Researcher: This site on a PTS EIIB type-1 domain-containing protein from Actinomycetes sets an arginine and a lysine near a leucine and several glycines. An antibody Fv has to accommodate charge, nonpolar surface and bare backbone within one patch.

The target is: MAIEQTLIDALGGHLNIVEVEPCTMRIRVQVKTQRAVDEAALRVDGVLAVVRSGDVVQIVCGANSDDIATAMIASIQSVAHDTPVEALSQRAHA

The starting Fv is: VH: QVQLVQSGAEVKKPGASVKVSCKAFGYTDPAYIIHWVRQAPGQGLEWVGWIYPGTGKTKYAQKFQGRVTMTRDTSISTAYMELSRLRSDDTAVYYCARDYDNDGYYYMLVWGQGTMVTVSS VL: DIQMTQSPSSVSASVGDRVTIACRASQDISSSLNWYQQRPGKAPQLLIYAASNLHSGVPSRFSGSGSGTDFTLTINSLQPEDFATYYCQQSYTDPETFGGGTKLEIK

Co-folded model of the target and the binder:
């Protein structure tokens, strides 16, 4: 499995991901809920550190971080064509 | 709005298994955790575990580890709890409840109606 | 695991009374404490989340306070519909745990 798909799955799948932002040496991911994040599954070869705060997961991949983030964004966007808009655009809040 | 509807009452013998369903209405997004909570007659509430239907990830209370399996079918917006090797002290009402996350504060707002499981020798 | 201790286990009171229910966590749970009301034969219903936040539609006679390990539910001016069982529940960490419950009975 490609690293970007491994990270997406560990973050709770595309439906738990609100936004992915490349940040040079790290990937910033906003999630709907931290409860769906599997931190142990994030710790694969190429991941140096994981930092979690609020609704954000930061994944430190070093020099490869921007390329991985771009691949994550592309993967999420390709699935979004088949997913209802409300499922992707809403925060997990009643 | 969001509603959880559970399967009907079950009567089982010791040693059998039971599978309770919890179907969600009002939205189909599987990105929310479903808790399972049980209540023996005249007793308090006891957390069994949760499932995240988006990936199928589960967490179980240690007491149930090895006897409980939670699964889901996202195509019909349904979560399942299966409890095996039933004992008389598993007699309880089993509730499902949807997890809500308000700025990192979690609570169970929407509950199913409960499923009575009776285990009698 | 975090043990939740509720007291008292039961209380008798009259319509119009003020009732206080205590809940103590075995370790610091910050404000991750919820209160539920359960009427006989019904599923629990959320009253208060995050120690002090009243859920929408819950009457203002209900209030919650506390943080850390010691929490209180207060019901001012009891109404006939308030005679039920009340549970605290921590959502700070898995396994999530409930207090033993407090049965509020009519005197």
């Amino acid at each position: 499995m490609a690293i970007e798909q491994t990270l997406i799955d560990a973050l709770g799948g595309h439906l738990n991901i609100v936004e992915v932002e490349p940040c040079t040496m790290r990937i910033r991911v906003q999630v709907k809920t931290q409860r769906a994040v599997d931190e142990a599954a994030l710790r694969v070869d190429g991941v140096l550190a994981v930092v979690r705060s609020g609704d954000v997961v930061q994944i430190v991949c070093g020099a490869n971080s921007d390329d991985i983030a771009t691949a994550m964004i592309a993967s999420i966007q390709s699935v979004a064509h088949d997913t209802p808009v409300e499922a992707l655009s809403q925060r997990a809040h009643a | 709005q969001v509603q959880l509807v559970q399967s009907g009452a079950e009567v089982k013998k010791p040693g059998a298994s039971v599978k309770v369903s919890c179907k969600a209405f009002g939205y189909t997004d599987p990105a929310y955790i479903i808790h399972w909570v049980r209540q023996a007659p005249g007793q308090g509430l006891e957390w069994v575990g949760w499932i995240y239907p988006g990936t199928g990830k589960t967490k179980y209370a240690q007491k149930f580890q090895g006897r409980v399996t939670m699964t889901r079918d996202t195509s019909i917006s349904t979560a399942y709890m299966e409890l095996s090797r039933l004992r008389s002290d598993d007699t309880a009402v089993y509730y499902c409840a949807r997890d809500y996350d308000n700025d990192g504060y979690y609570y169970m707002l929407v509950w199913g109606q409960g499923t009575m499981v009776t285990v009698s020798s | 695991d975090i043990q939740m201790t509720q007291s008292p286990s039961s209380v008798s009171a009259s319509v119009g009374d003020r009732v206080t229910i205590a809940c103590r966590a075995s370790q610091d749970i910050s404000s991750s404490l919820n209160w539920y009301q359960q009427r006989p034969g019904k599923a629990p219903q959320l009253l208060i989340y995050a120690a002090s936040n009243l859920h929408s539609g819950v009457p203002s006679r209900f209030s919650g306070s506390g943080s850390g390990t010691d929490f209180t539910l207060t019901i001012n001016s009891l109404q006939p519909e308030d005679f039920a069982t009340y549970y605290c529940q921590q959502s700070y960490t898995d396994p999530e745990t409930f207090g033993g419950g407090t049965k509020l009975e009519i005197k």

Modeller: The structures and outcomes are all computed predictions, not measurements. HC and LC mark the binder's heavy and light chains, and residues without either label are the target's. Numbering is sequential along each chain, not by an antibody scheme.

At the start, HC Asp99, LC Asp94 and LC Glu96 form salt bridges with target Arg35, while HC Ile33 and HC Tyr106 lie against it. HC Asp29 pairs with Lys32, and HC Pro30 and HC Ala31 cover Leu15.

Researcher: What does HC G54Y do in CDR-H2?

Modeller: Predicted binding is essentially unchanged. The glycine has no lasting contact, whereas tyrosine lies across Gly12, Gly13 and Leu15 and hydrogen-bonds to His14. However, LC Asp94 loses its salt bridge and HC Asp103 approaches the similarly charged Asp55, which may offset the gain. The start remains the running best.

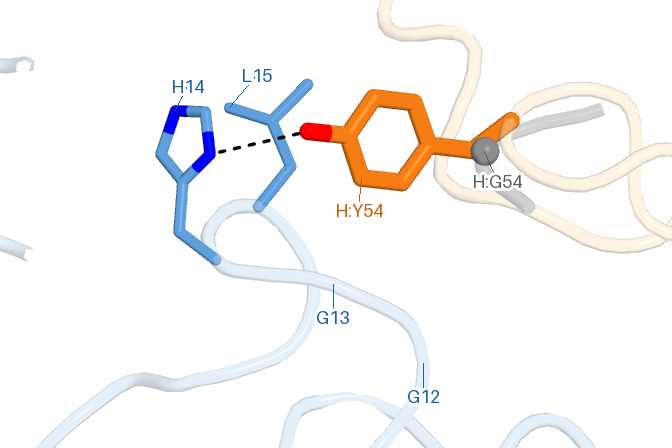
HC G54Y beside target Gly12, Gly13, His14 and Leu15, with the old side chain gray, the new one orange and target residues blue. These views use one predicted model apiece and draw its polar contacts as dashes; the description keeps to bonds found in a majority of the models.

Researcher: And HC Y106G, in CDR-H3?

Modeller: That swap reduces predicted binding. Tyrosine rests against Arg35, and glycine has no side chain to do so. Lost packing is a plausible cause, but the variant's pose is too uncertain to describe new contacts.

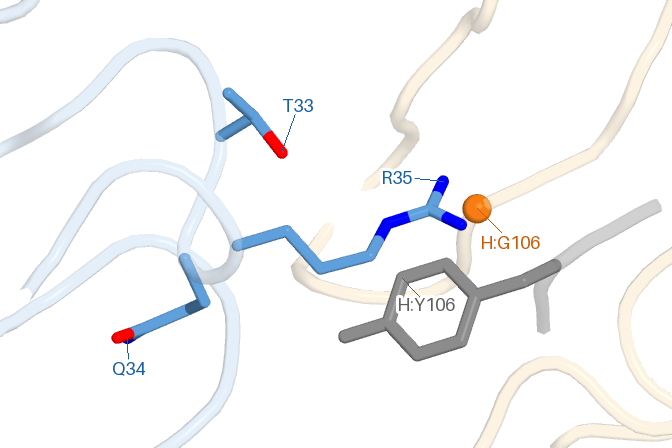
HC Y106G with target Thr33, Gln34 and Arg35.

Researcher: How does HC Y52V fare?

Modeller: Predicted binding stays about level. This CDR-H2 tyrosine contacts Gly12 and Ala36 and hydrogen-bonds to the Gly12 backbone, while valine only grazes Ala36. The LC Asp94 salt bridge also goes, and HC Ala31 trades Leu15 for Asn16. New CDR-H1 packing against Lys32 and Thr33 may compensate.

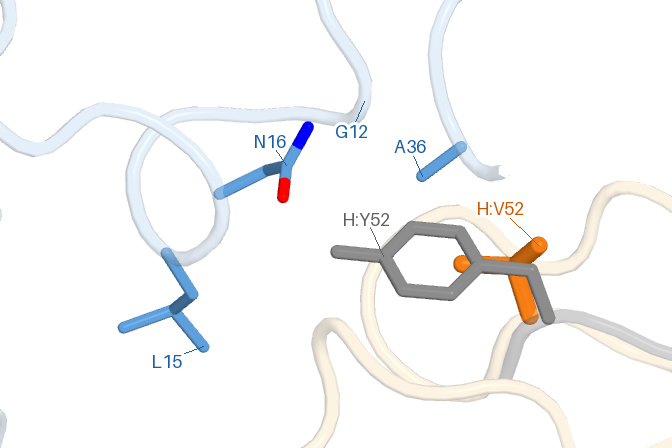
HC Y52V with target Gly12, Leu15, Asn16 and Ala36.

Researcher: What about HC Y52F, HC G54Y and LC E96D together?

Modeller: Predicted binding is improved, and this variant becomes the running best. In a shifted pose, HC Phe52 lacks the hydroxyl for the Gly12 hydrogen bond but lies against Gly12, Asn16 and Ala36. HC Tyr54 adds contact with Gly13 and Leu15 and a hydrogen bond to His14. LC Asp96, though shorter than glutamate, keeps the Arg35 salt bridge. Elsewhere, HC Asp101 loses its hydrogen bond to Thr33.

Broader aromatic coverage may help, but no single swap can take the credit, and HC G54Y alone makes no clear difference.

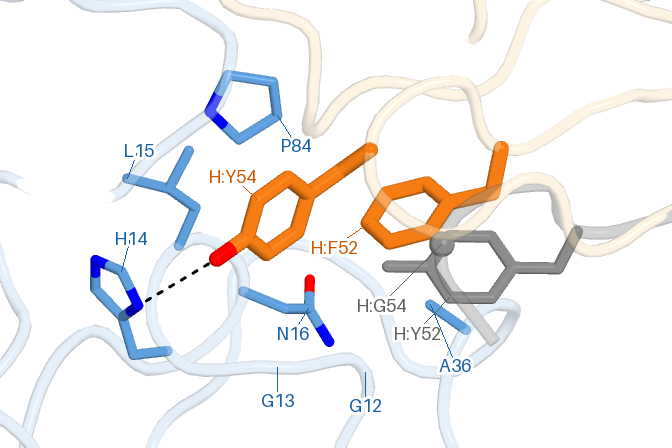
HC Y52F and HC G54Y with target residues including Gly12, His14, Leu15, Asn16 and Ala36.

Researcher: With those swaps carried forward, what does HC D101P do?

Modeller: It greatly improves predicted binding and joins the running best. The CDR-H3 aspartate only brushes Lys32, Thr33 and Gln34, whereas proline settles against Lys32 and Thr33. HC Lys57 gains hydrogen bonds to the backbone of Arg35 and Val37, and HC Tyr106 gains contact with Thr33.

A carboxylate without a good partner is costly to remove from water. Proline probably avoids that cost while offering nonpolar surface, and its ring may also steady the loop.

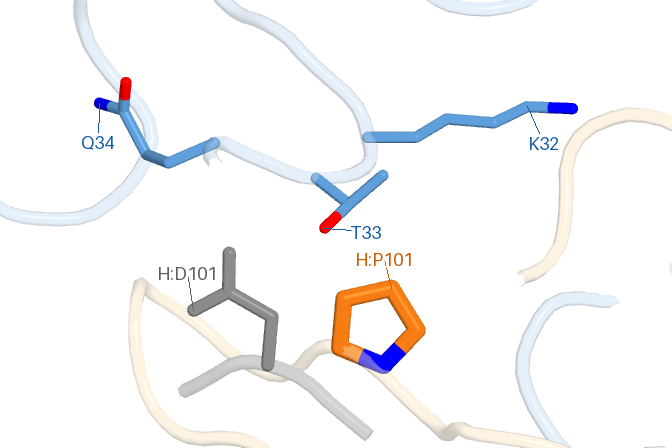
HC D101P with target Lys32, Thr33 and Gln34.

Researcher: And HC G104Q, further along that loop?

Modeller: There is no appreciable change in predicted binding. Glycine skims target Gly54 and Asp55, and glutamine makes fuller contact with Gly54. HC Asp103 gains a hydrogen bond to the Asp55 backbone, but HC Asp99 loses packing against Arg35. This looks like an even exchange, and glycine stays.

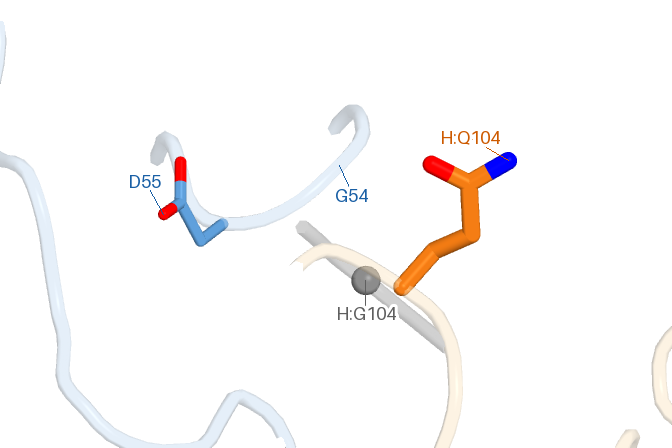
HC G104Q with target Gly54 and Asp55.

Researcher: What happens with HC T28N in CDR-H1?

Modeller: Predicted binding is unchanged. Neither threonine nor asparagine holds a contact with the target, so exchanging these small polar groups has little apparent bearing on the interface.

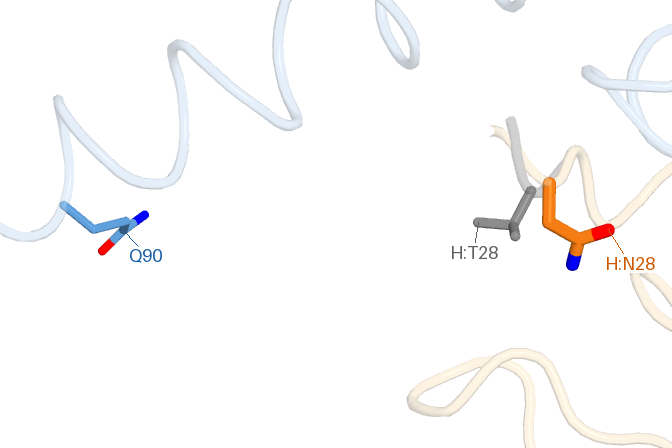
HC T28N with target Gln90.

Researcher: How about LC P95F in CDR-L3?

Modeller: This variant has improved predicted binding and becomes the running best. Neither proline nor phenylalanine consistently touches the target, so the effect appears indirect. The pose shifts, the backbones of LC Ser91 and LC Thr93 gain hydrogen bonds to Arg35, and HC Phe52 reaches Thr33, although HC Asp99 loses packing against Arg35. Replacing proline may let the loop turn its carbonyls toward the arginine, but the contacts cannot separate that from an effect of the added ring.

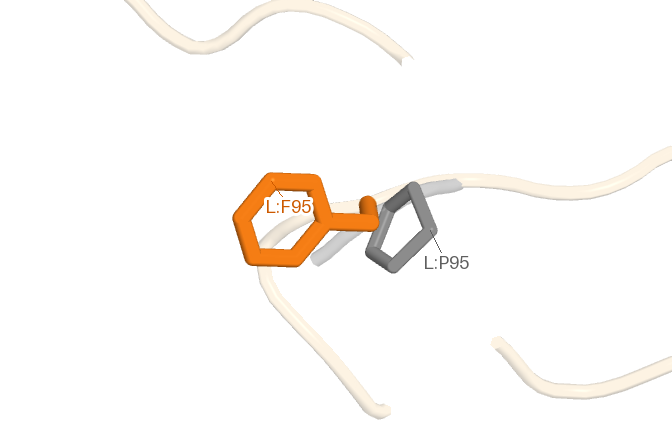
LC P95F, with no target residue near enough to be drawn.

Researcher: On that background, what do HC T28Q, HC Y106Q and LC S91I do together?

Modeller: Predicted binding is sharply reduced. HC Tyr106 lies against Thr33 and Arg35 and hydrogen-bonds to the Gln34 backbone. Glutamine there keeps the Arg35 contact but bonds to Thr33 instead. LC Ile91 loses the backbone hydrogen bond to Arg35, HC Gln28 merely brushes Leu88, and HC Pro101 comes away from Thr33. The fit around Thr33 and Arg35 seems to loosen, though the blame cannot be assigned to one swap.

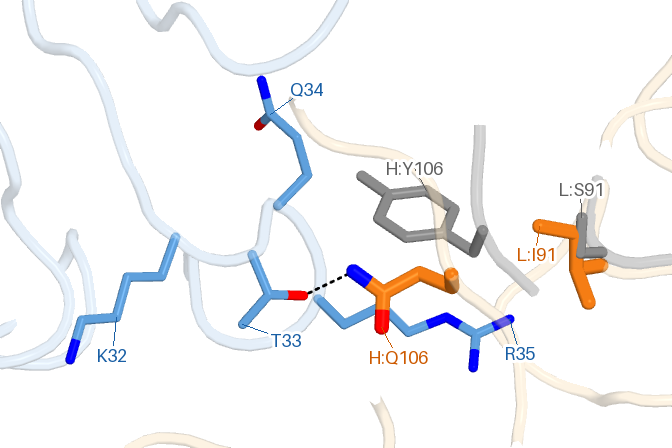
HC Y106Q and LC S91I with target Lys32, Thr33, Gln34 and Arg35.

Researcher: What does HC Y27V do?

Modeller: It leaves predicted binding about where it was. This CDR-H1 position makes no stable target contact as either tyrosine or valine, which suggests that the interface does not depend on the ring.

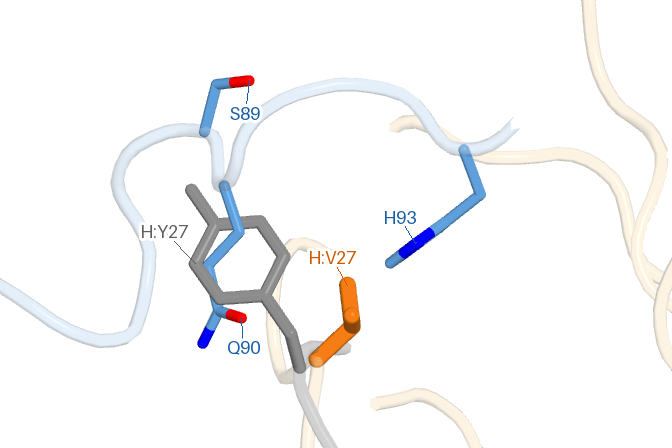
HC Y27V with target Ser89, Gln90 and His93.

Researcher: And HC Y106E?

Modeller: Predicted binding is effectively unchanged. Glutamate still lies along Arg35, and a hydrogen bond to Thr33 replaces the one to Gln34. The pose shifts, and the HC Ala31 backbone gains a hydrogen bond to Lys32, while HC Asp99 and LC Asp94 lose their salt bridges to Arg35. The contacts do not fully explain why those losses are tolerated. Tyrosine stays, but an aromatic ring appears optional here.

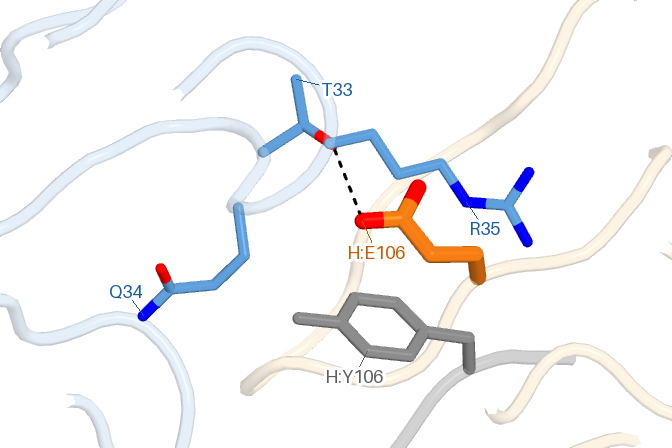
HC Y106E with target Thr33, Gln34 and Arg35.

Researcher: What comes of LC D94Y?

Modeller: Predicted binding is reduced. The CDR-L3 aspartate forms a salt bridge with Arg35. Tyrosine instead leans on that arginine and hydrogen-bonds to Arg52 and the Gln34 backbone. Other variants lose this bridge without a penalty, so its loss alone is an incomplete explanation. Those variants retain the aspartate, and removing the nearby negative charge or fitting in a bulky ring may be what costs.

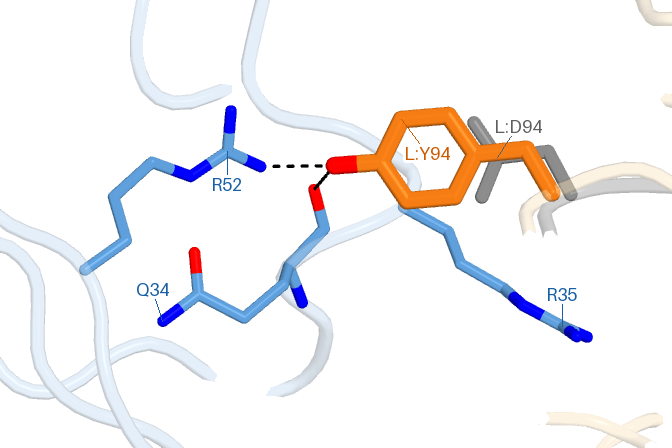
LC D94Y with target Gln34, Arg35 and Arg52.

Researcher: How does HC Y106R compare with the running best?

Modeller: It reduces predicted binding. Arginine preserves the packing against Arg35 but lacks tyrosine's contacts with Thr33 and Gln34, and it puts positive charge beside positive charge. LC Ser91 also loses its backbone hydrogen bond to Arg35. Repulsion is a reasonable inference, given that glutamate is tolerated at the same position.

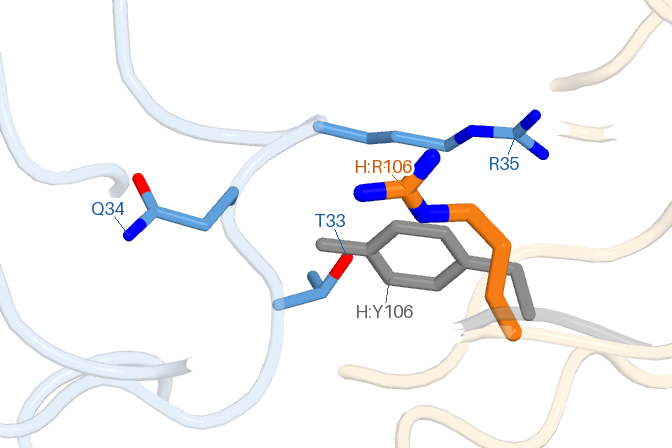
HC Y106R with target Thr33, Gln34 and Arg35.

Researcher: What about combining HC T28E, HC P30F and LC S91Q?

Modeller: The combination has reduced predicted binding. HC Pro30 rests on Leu15, but the larger phenylalanine finds no lasting contact, and HC Phe52 loses touch with Thr33. HC Glu28 stays off the target, as threonine does, and LC Gln91 keeps the backbone hydrogen bond to Arg35. Poorer coverage of Leu15 is a possible cause, though these swaps are not isolated.

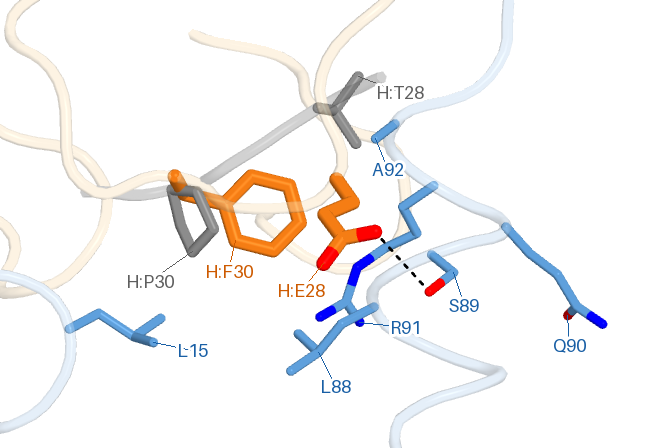
HC T28E and HC P30F with target Leu15 and Leu88 through Ala92.

Researcher: And HC D29W, HC P30A and HC Y54T together?

Modeller: Predicted binding is greatly reduced. HC Trp29 gives up the Lys32 salt bridge and finds no steady partner. HC Ala30 scarcely reaches Leu15, and HC Thr54 only grazes Gly12 and Leu15, without tyrosine's hydrogen bond to His14. As the pose shifts, HC Ala31 moves from Leu15 to Lys32. Losing a charge pair along with much of the leucine's cover probably accounts for the drop, with each swap's share unknown.

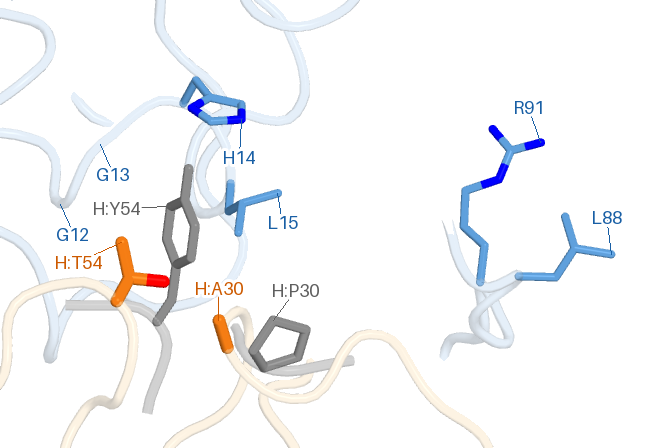
HC Y54T and HC P30A with target residues including Gly12, Gly13, His14 and Leu15.

Researcher: What does HC Y54H do?

Modeller: Predicted binding holds about steady, so tyrosine is retained. Histidine covers Gly13 and Leu15 as tyrosine does, and hydrogen-bonds to the Leu15 backbone in place of His14. Elsewhere, HC Ala31 gains contact with Lys32 and HC Tyr106 loses it with Thr33. Either flat, polar ring seems to suit this patch.

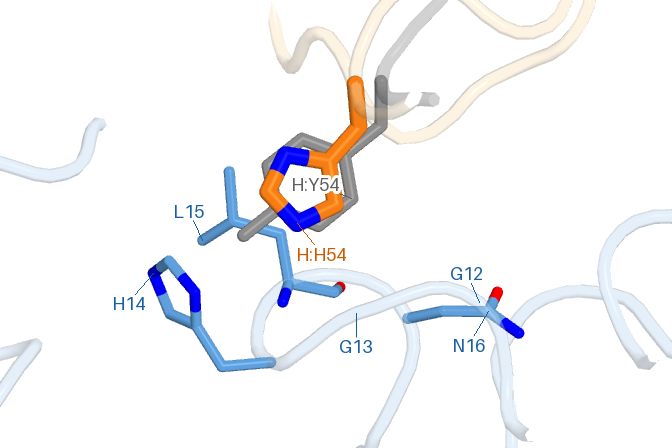
HC Y54H with target Gly12, Gly13, His14, Leu15 and Asn16.

Researcher: Which design is best overall?

Modeller: It carries HC Y52F, HC G54Y, HC D101P, LC P95F and LC E96D. Its predicted binding is greatly improved over the start, and its interface is modelled with confidence.

Its sequence is: VH: QVQLVQSGAEVKKPGASVKVSCKAFGYTDPAYIIHWVRQAPGQGLEWVGWIFPYTGKTKYAQKFQGRVTMTRDTSISTAYMELSRLRSDDTAVYYCARDYPNDGYYYMLVWGQGTMVTVSS VL: DIQMTQSPSSVSASVGDRVTIACRASQDISSSLNWYQQRPGKAPQLLIYAASNLHSGVPSRFSGSGSGTDFTLTINSLQPEDFATYYCQQSYTDFDTFGGGTKLEIK

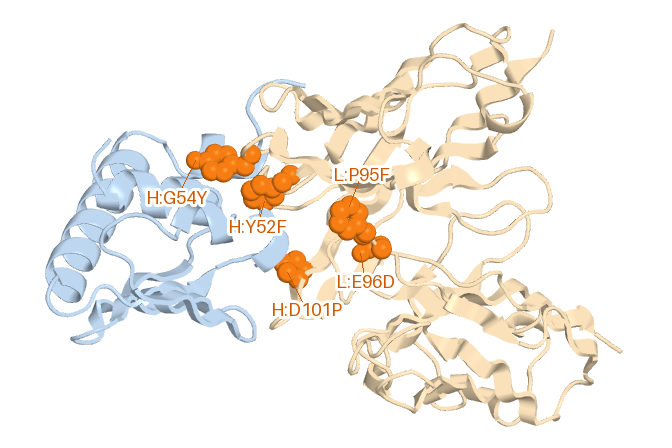
The whole final complex, with the target pale blue, the binder pale orange and side chains that differ from the start as orange spheres.

Researcher: What does this target want from a binder?

Modeller: The predictions favor an acidic enclosure for Arg35, built from HC Asp99, LC Asp94 and LC Asp96, with backbone hydrogen bonds from LC Ser91 and LC Thr93. LC Phe95 appears to support it indirectly. HC Ile33, HC Trp50 and HC Tyr106 supply packing. At HC position 106, tyrosine or glutamate serves, whereas glycine and arginine are disfavored, as is tyrosine at LC position 94.

Beside Lys32 and Thr33, they strongly favor HC Pro101 over a poorly paired aspartate, with HC Asp29 meeting the lysine's charge and HC Lys57 bonding to nearby target backbone. From Gly12 to Asn16, the favored design uses compact HC Pro30 and HC Ala31, the ring of HC Phe52, and tyrosine or histidine at HC position 54, though this evidence comes largely from combined swaps. Overall, the predictions favor keeping Leu15 covered and avoiding added positive charge against the Arg35 side chain.